User: The target is the DNA-processing protein DprA from Candidatus Saccharibacteria.

Target sequence: MKWLAVVGSRYVTPEMRRDIKRYVTQKVADGYGIVSGGGTGTDTYAVRMALEAGIDISRVKLFLPGSVEKYSDELRRRALEGKCKSDDAEETIRQLHSLASNTLDTLFYSGDIETIDARAFHARNRRIVSCADELVAFRLGQSRGTTYSIERARQKGISVRVFEY

Starting minibinder: MILKLDDNSQIFIVDFDADGNDYLVVEREDDTIFVPLDMKSLSISDLESIYKTLTEYGFSFEQVMEVIKEVIRENELENQ

Modelled complex:
Amino acid sequence: MKWLAVVGSRYVTPEMRRDIKRYVTQKVADGYGIVSGGGTGTDTYAVRMALEAGIDISRVKLFLPGSVEKYSDELRRRALEGKCKSDDAEETIRQLHSLASNTLDTLFYSGDIETIDARAFHARNRRIVSCADELVAFRLGQSRGTTYSIERARQKGISVRVFEY
Amino acid sequence: MILKLDDNSQIFIVDFDADGNDYLVVEREDDTIFVPLDMKSLSISDLESIYKTLTEYGFSFEQVMEVIKEVIRENELENQ
């Protein structure tokens, strides 16, 4: 089974949602597993579309910067600080808890992370690309985290598809 | 952006969402160095921080200046 990494911007437009749905649905039908980072926007929507396409949960892997509890707290804190929309944060948190209640083989994180910081996100991004046989990116404007994943995938020599908005 | 400094070192400018800041990230064989930057409002203090940090980690003057030039170029592209 091949793994498709899905990366992209933390906010998604209607056009991005249509592209994500179409691309992910086709790849699920082609027998791919989905790997992503549990971020808001692209990551959350891609997993939602894979589940709606009937992907078995054993074909979904999320690498997180910390435990579901610590990462959920971080997402809530960011929403309170106005750094993301509250609805987007809550949608992601609900998805993470739903996946956690189904199986332990879906969510991956270092158990020794005390504080979620840039080092934790960097390690998470590296693990996503390390798992991938192919990568698709949905990039709205300038996103340096998405750009990092694209460059690491190209260095790995795997297929990379980039959607620009 | 990616800049290869030597056989074992690569440099990126990355926005991690951790705190809403950009970082200069230097990946090495044994470790990773993080230098926070404000790419929207890049200051002389940011450049001094890069110089001091990379010098302390043993990079040559030429390597550090190459990094600083690339950071300035990336900042110009971001701000037009």

Model: All structures and binding effects here come from computational prediction, not measurement.

User: The first step swaps F12Y and E74R in the binder. Strand residue F12 packs against target Y148 and R152, while helical E74 grazes target R144. Which way does predicted binding move?

Model: Downward, so the starting design remains the baseline. Y12 keeps target Y148 and hydrogen-bonds to Q155, but leaves R152. R74 makes no lasting contact. Lost packing or added positive charge near a target arginine could be responsible.

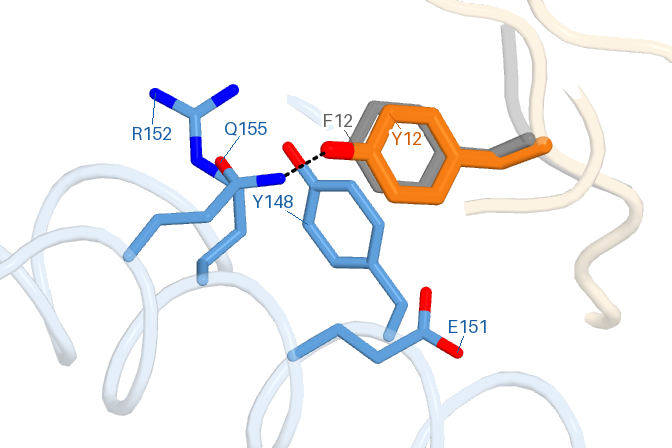
F12Y beside target Y148, E151, R152 and Q155, with the old side chain gray, the new one orange and target residues blue. Here and below, any dashes link polar atoms that lie close in one sampled model; only those that persist from model to model count as bonds in the text.

User: Next are V14I and E27R, both on strands. V14 rests on target Y148. E27 packs against and hydrogen-bonds to target H122 and Y148, and forms a salt bridge with R152. Is predicted binding preserved, improved or reduced?

Model: Greatly reduced, with no reliable bound arrangement. Reversing the charge beside target R152 is the likelier cause, though I14 may contribute.

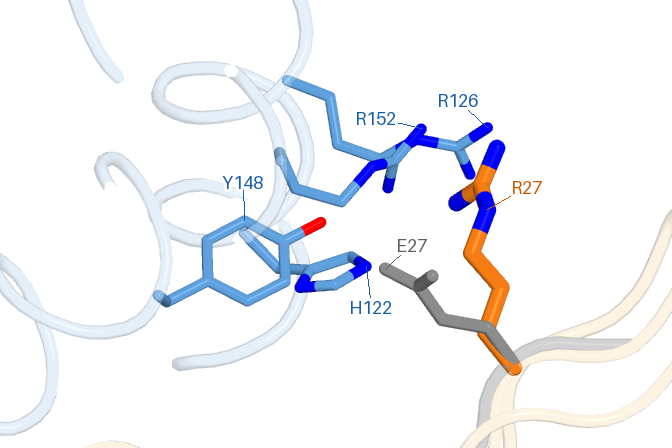
E27R laid onto the earlier design's pose, with target H122, R126, Y148 and R152.

User: What is the expected effect of E27R with F34M? Strand residue F34 lies against target A118, R119 and H122.

Model: It is expected to diminish binding sharply. Again no convincing placement emerges. The shared E27R points toward charge reversal, but removing the aromatic ring could also hurt.

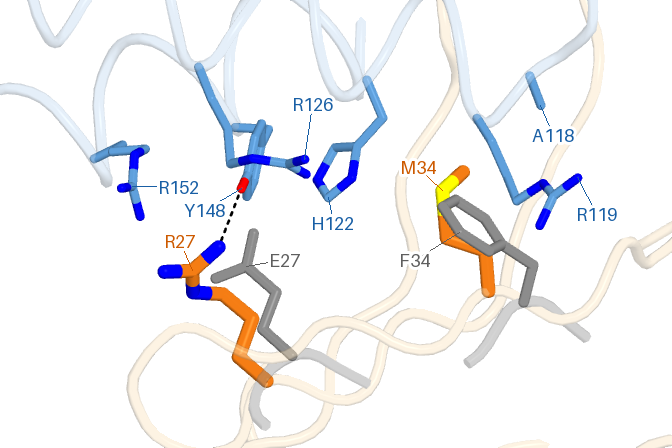
E27R and F34M with target A118, R119, H122, R126, Y148 and R152.

User: Would F12H with D22N give me a better binder? F12 contacts target Y148 and R152, and strand residue D22 forms a salt bridge with target R144.

Model: No, a worse one is predicted. H12 retains only target Y148, and neutral N22 just brushes R144. Either the lost salt bridge or the reduced packing could explain it.

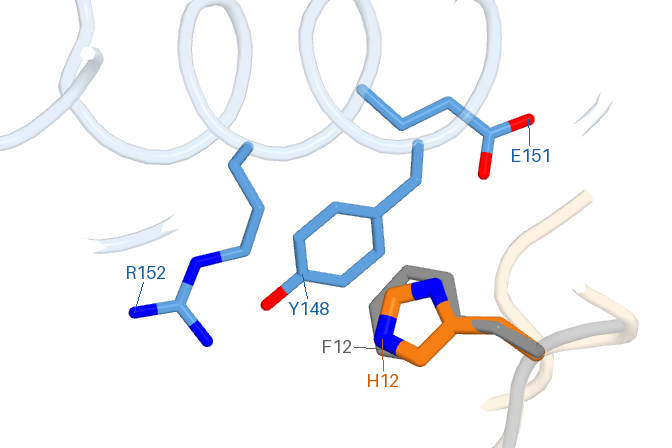
F12H with target Y148, E151 and R152.

User: Strand residue Y23 touches target A118, and E27 reaches target H122, Y148 and R152. Which direction does Y23L with E27D take binding?

Model: Steeply downward in the prediction, leaving the pose uncertain. Aspartate keeps the charge but is one carbon shorter, so reach may matter at 27. Losing the Y23 ring is another possible cause.

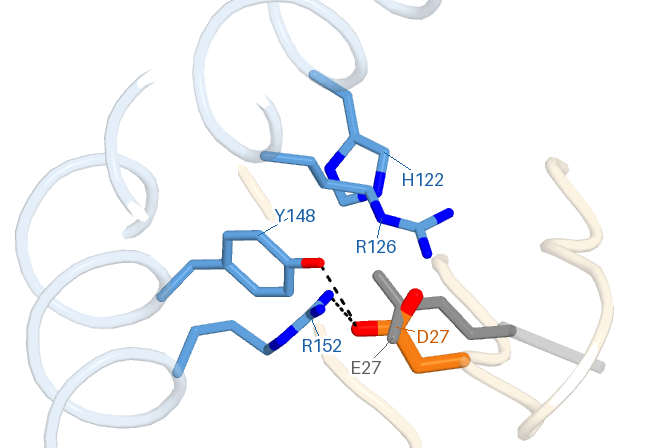
E27D with target H122, R126, Y148 and R152.

User: Now F16Y and D19L, in one loop. F16 packs against target A118, F121 and H122, while D19 skims target R78 and K83. Does predicted binding hold, improve or fall?

Model: It improves, and both swaps enter the baseline. Y16 keeps the packing and adds a hydrogen bond to target H122. L19 settles against target D117, A118 and F121, and binder E27 gains a salt bridge to target R126. Leucine probably suits this largely nonpolar patch better than aspartate, but the two swaps' contributions cannot be separated.

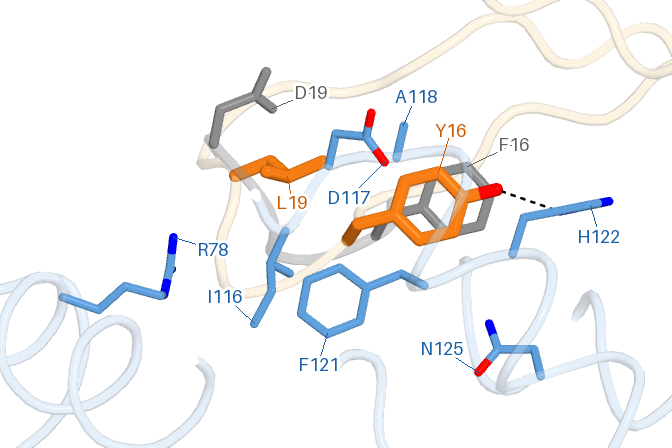
F16Y and D19L with target R78, I116, D117, A118, F121, H122 and N125.

User: What should I expect from I13V with D15N? Strand residue I13 leans on target R144. In this baseline, loop residue D15 only grazes target R10, R144 and G145.

Model: Essentially no effect is expected, and the baseline stays. V13 still packs on target R144, and N15 lightly touches R144 and G145. Neither the extra methyl nor the charge seems essential here.

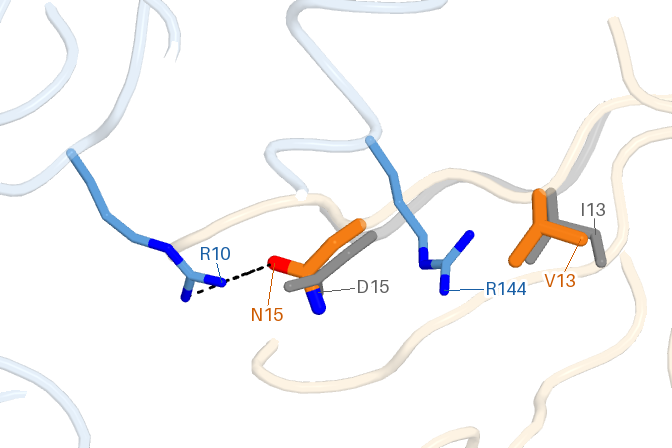
D15N and I13V with target R10 and R144.

User: Would ordering D31H with F34P be an upgrade? Loop residue D31 brushes target R119, and F34 covers target A118, R119 and H122.

Model: No, the predicted binder is much worse. H31 has no persistent contact, and P34 loses target H122, although binder V25 now packs there. Proline lacks a backbone NH and may disturb the strand as well as covering less surface.

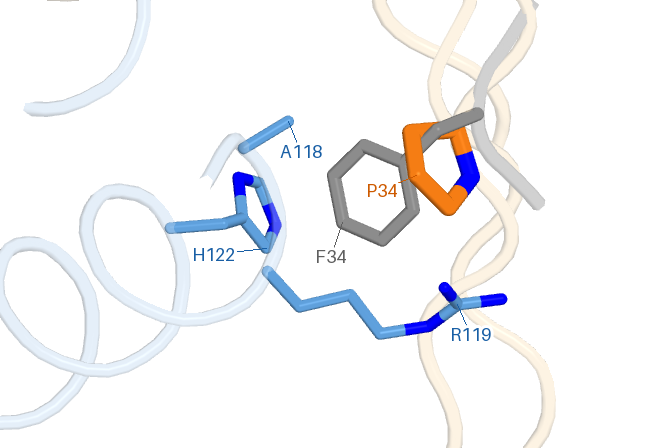
F34P with target A118, R119 and H122.

User: I13 sits against target R144, and F34 against target A118, R119 and H122. Where does binding go with I13Y and F34Y?

Model: Far downward, by prediction, with no dependable pose. Either the bulk at 13 or the hydroxyl at 34 might fit poorly, but there are no reliable contacts to show which.

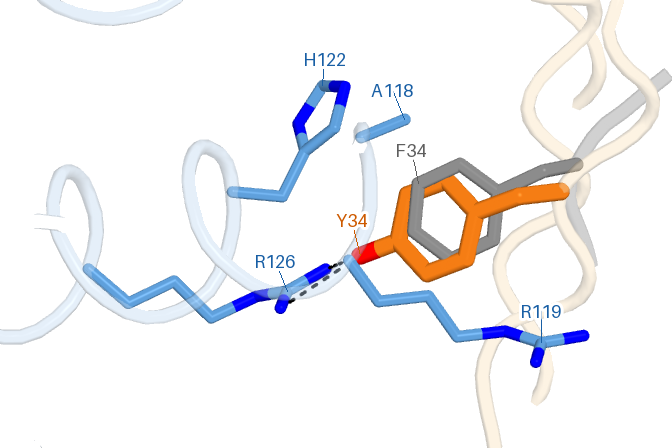
F34Y with target A118, R119, H122 and R126.

User: Strand residue T32 hydrogen-bonds through its backbone to target R119, which F34 also touches. Does T32L with F34W preserve, improve or reduce modelled binding?

Model: It reduces it greatly. W34 keeps the same partners, but L32 loses the hydrogen bond and only skims target H122. Binder L19 leaves target F121, while binder D15 gains packing on target R144. The larger side chains may shift how the binder sits.

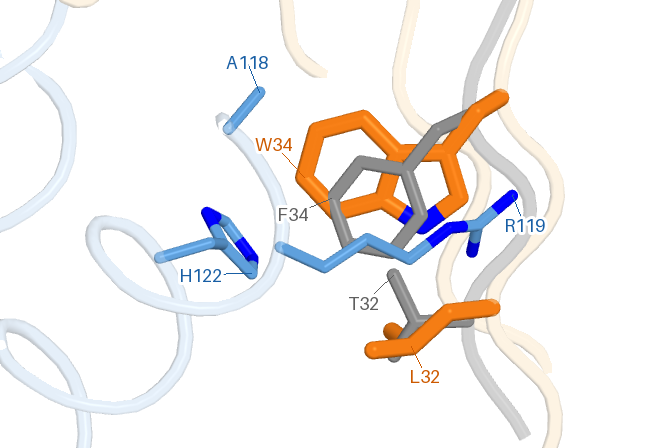
F34W and T32L with target A118, R119 and H122.

User: What is expected of Y16E with E78A? Y16 packs against target A118, F121 and H122, hydrogen-bonding to H122. The binder's helical E78 forms a salt bridge with target R144.

Model: Much weaker binding is expected. E16 trades its packing for a hydrogen bond to target N125, and A78 hardly reaches R144. Binder D17 and A18 lose backbone hydrogen bonds to target R78, though binder F12 gains packing on target R152. Losing both ring and salt bridge probably outweighs the gains.

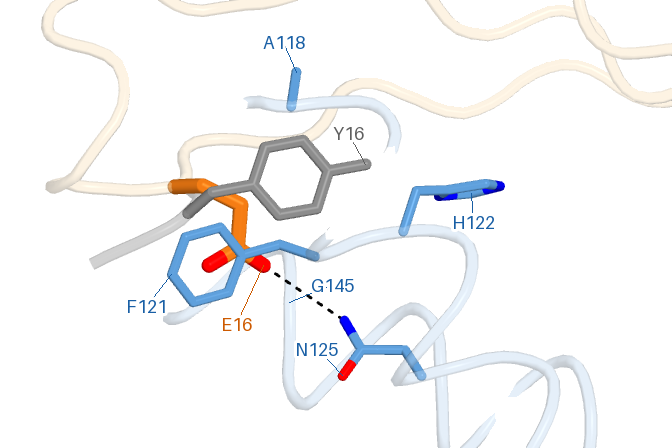
Y16E with target A118, F121, H122, N125 and G145.

User: Would Q10L with A18L make a better binder? Strand residue Q10 hydrogen-bonds to target Q155. Loop residue A18 touches target E74 and F121, and its backbone hydrogen-bonds to target R78.

Model: No, it is predicted to be worse. L10 merely grazes target R152 and Q155. L18 packs against target Y71, R78 and F121 but lacks the backbone bond. The new packing apparently fails to repay the lost hydrogen bonds.

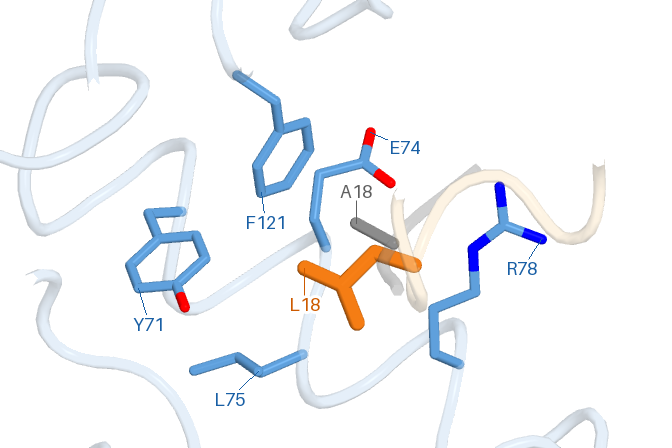
A18L with target Y71, E74, L75, R78 and F121.

User: Next, A18G shrinks that same residue, and V25A shrinks a strand residue that brushes target H122. Which direction is predicted?

Model: Downward. G18 only skims target R78, and A25 still brushes H122. Binder L19 loses target F121, although binder D15 gains packing on target R144 and binder D31 a salt bridge to target R119. Glycine probably leaves the loop more flexible and less well anchored.

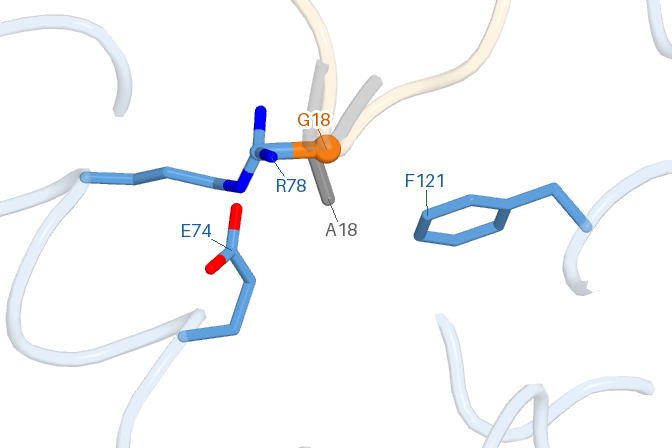
A18G with target E74, R78 and F121.

User: Y16 lies against target A118, F121 and H122, while helical L77 has no regular target contact. Is predicted binding preserved, improved or reduced with Y16H and L77V?

Model: Reduced. H16 keeps those partners and the H122 hydrogen bond, and V77 stays off the target. Binder E27 loses its salt bridge to target R126, while binder D15 and V25 gain packing on target R144 and H122, respectively. These contacts do not clearly explain the decline.

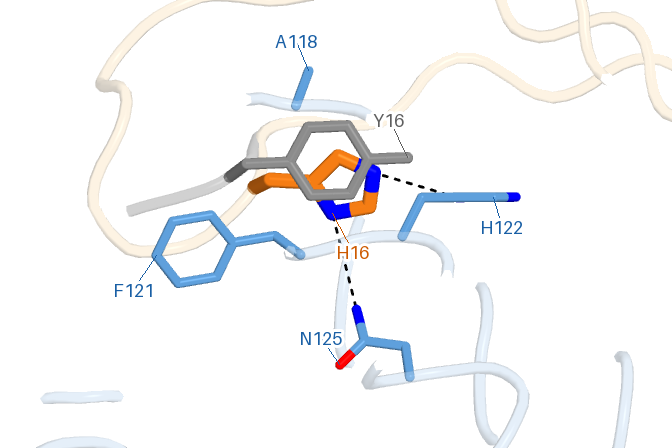
Y16H with target A118, F121, H122 and N125.

User: Y16 and V25 both border target H122, V25 only lightly. What is the expected effect of Y16W with V25H?

Model: A large loss of binding is expected, and no trustworthy pose emerges. Enlarging both side chains may crowd the space around target H122.

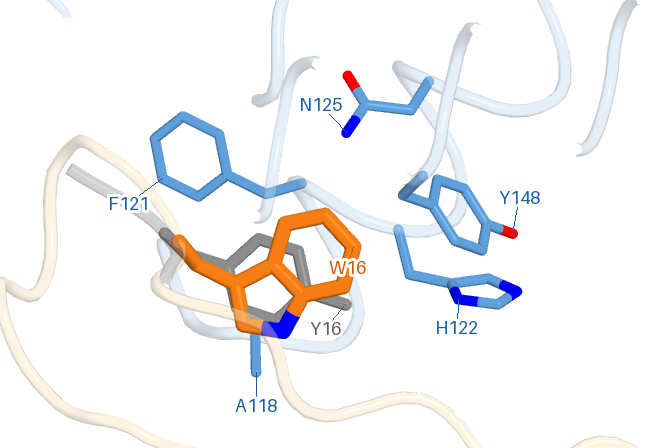
Y16W with target A118, F121, H122, N125 and Y148.

User: Would Y16E with Y23F serve me better? Both tyrosines pack on target A118, and Y16 also on F121 and H122.

Model: No, the prediction is far worse. F23 keeps target A118, and E16 touches A118 and F121 but loses H122. Binder L19 leaves target D117 and A118, and binder A18 loses its bond to target R78. Both Y16E variants fare badly, suggesting that the ring helps seat this loop.

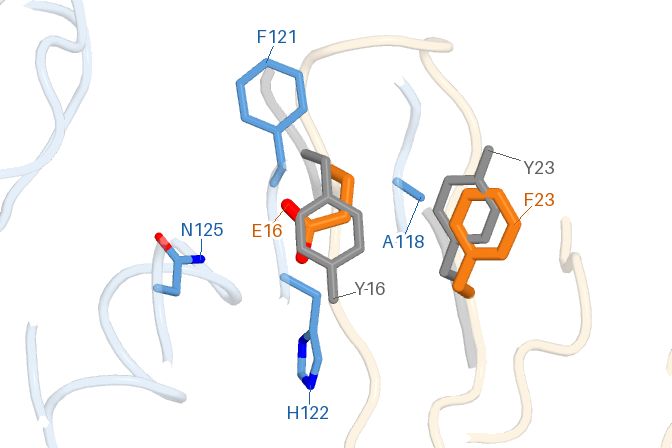
Y16E and Y23F with target A118, F121, H122 and N125.

User: L19 packs against target D117, A118 and F121, and F34 against target A118, R119 and H122. Which way does L19K with F34L move predicted binding?

Model: Sharply downward. K19 abandons its patch and just grazes target K83, while L34 loses H122. Binder D17 loses packing on target R10, and binder A18 its bond to target R78. Binder V25 gains target H122, and binder E27 and T32 make new contacts with target R126, but these apparently cannot replace the lost hydrophobic packing.

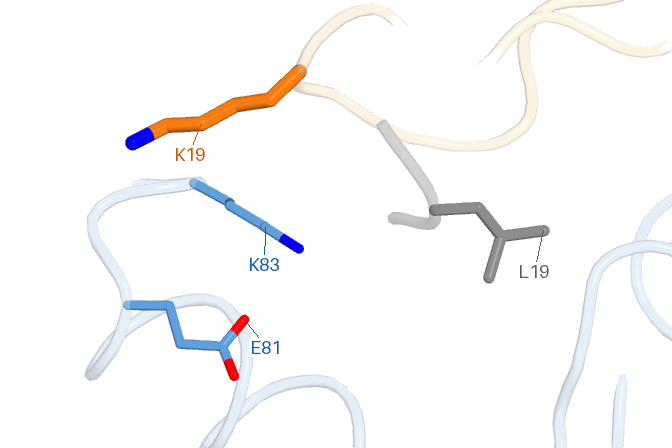
L19K with target E81 and K83, the old binder laid onto the new pose.

User: Now I11V and A18Y. Strand residue I11 has no steady contact, and A18 touches target E74 and F121, with its backbone bonded to R78. Is predicted binding preserved, improved or reduced?

Model: Improved, and both swaps join the baseline. V11 remains off the target. Y18 packs among target R10, T40, Y71, L75, R78, C84 and F121, hydrogen-bonds to T40's side chain and backbone, and keeps the R78 bond. Binder D17 loses its own bond to target R78, while binder D15 gains packing on target R144. Tyrosine probably drives the gain by filling a pocket and reaching polar partners that leucine and glycine cannot, though it is not tested alone.

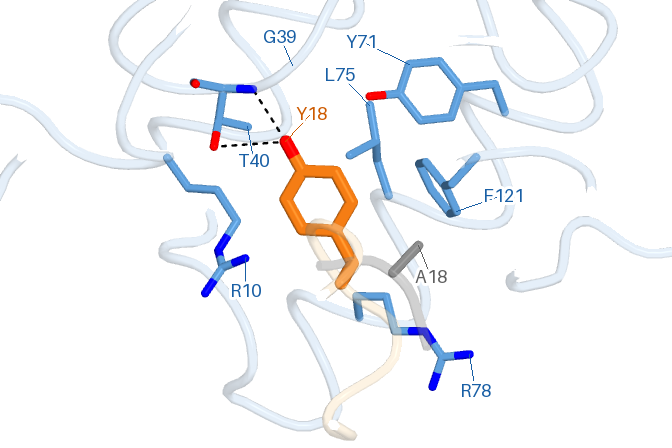
A18Y with target R10, G39, T40, Y71, L75, R78 and F121.

User: Which design is best overall, and what does this target want?

Model: The best carries I11V, F16Y, A18Y and D19L. It has a confidently modelled interface and is predicted to bind far better than the start.

Final sequence: MILKLDDNSQVFIVDYDYLGNDYLVVEREDDTIFVPLDMKSLSISDLESIYKTLTEYGFSFEQVMEVIKEVIRENELENQ

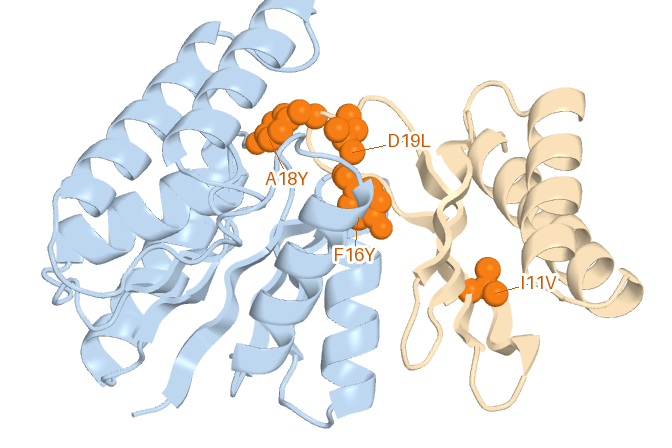
The final complex, with the target pale blue, the binder pale orange and side chains that differ from the start as orange spheres.

The predictions favor a binder loop wrapped around target F121: tyrosine at 16 to bond with target H122, tyrosine at 18 to fill the pocket toward target T40, and leucine at 19 against target A118. They also favor phenylalanine at 34, covering target A118, R119 and H122, and at 12, against target Y148.

Around this packing, they favor acids facing the target's arginines: binder E27 toward R126 and R152, and binder D22 and E78 toward R144. Binder Q10 and T32 supply hydrogen bonds, while valine at 13 and asparagine at 15 appear tolerated.

The predictions argue against reversing or shortening E27, replacing F34, putting charge at 16 or 19, crowding target H122, or using glycine at 18. Because the swaps come in pairs, each single-position preference remains an inference.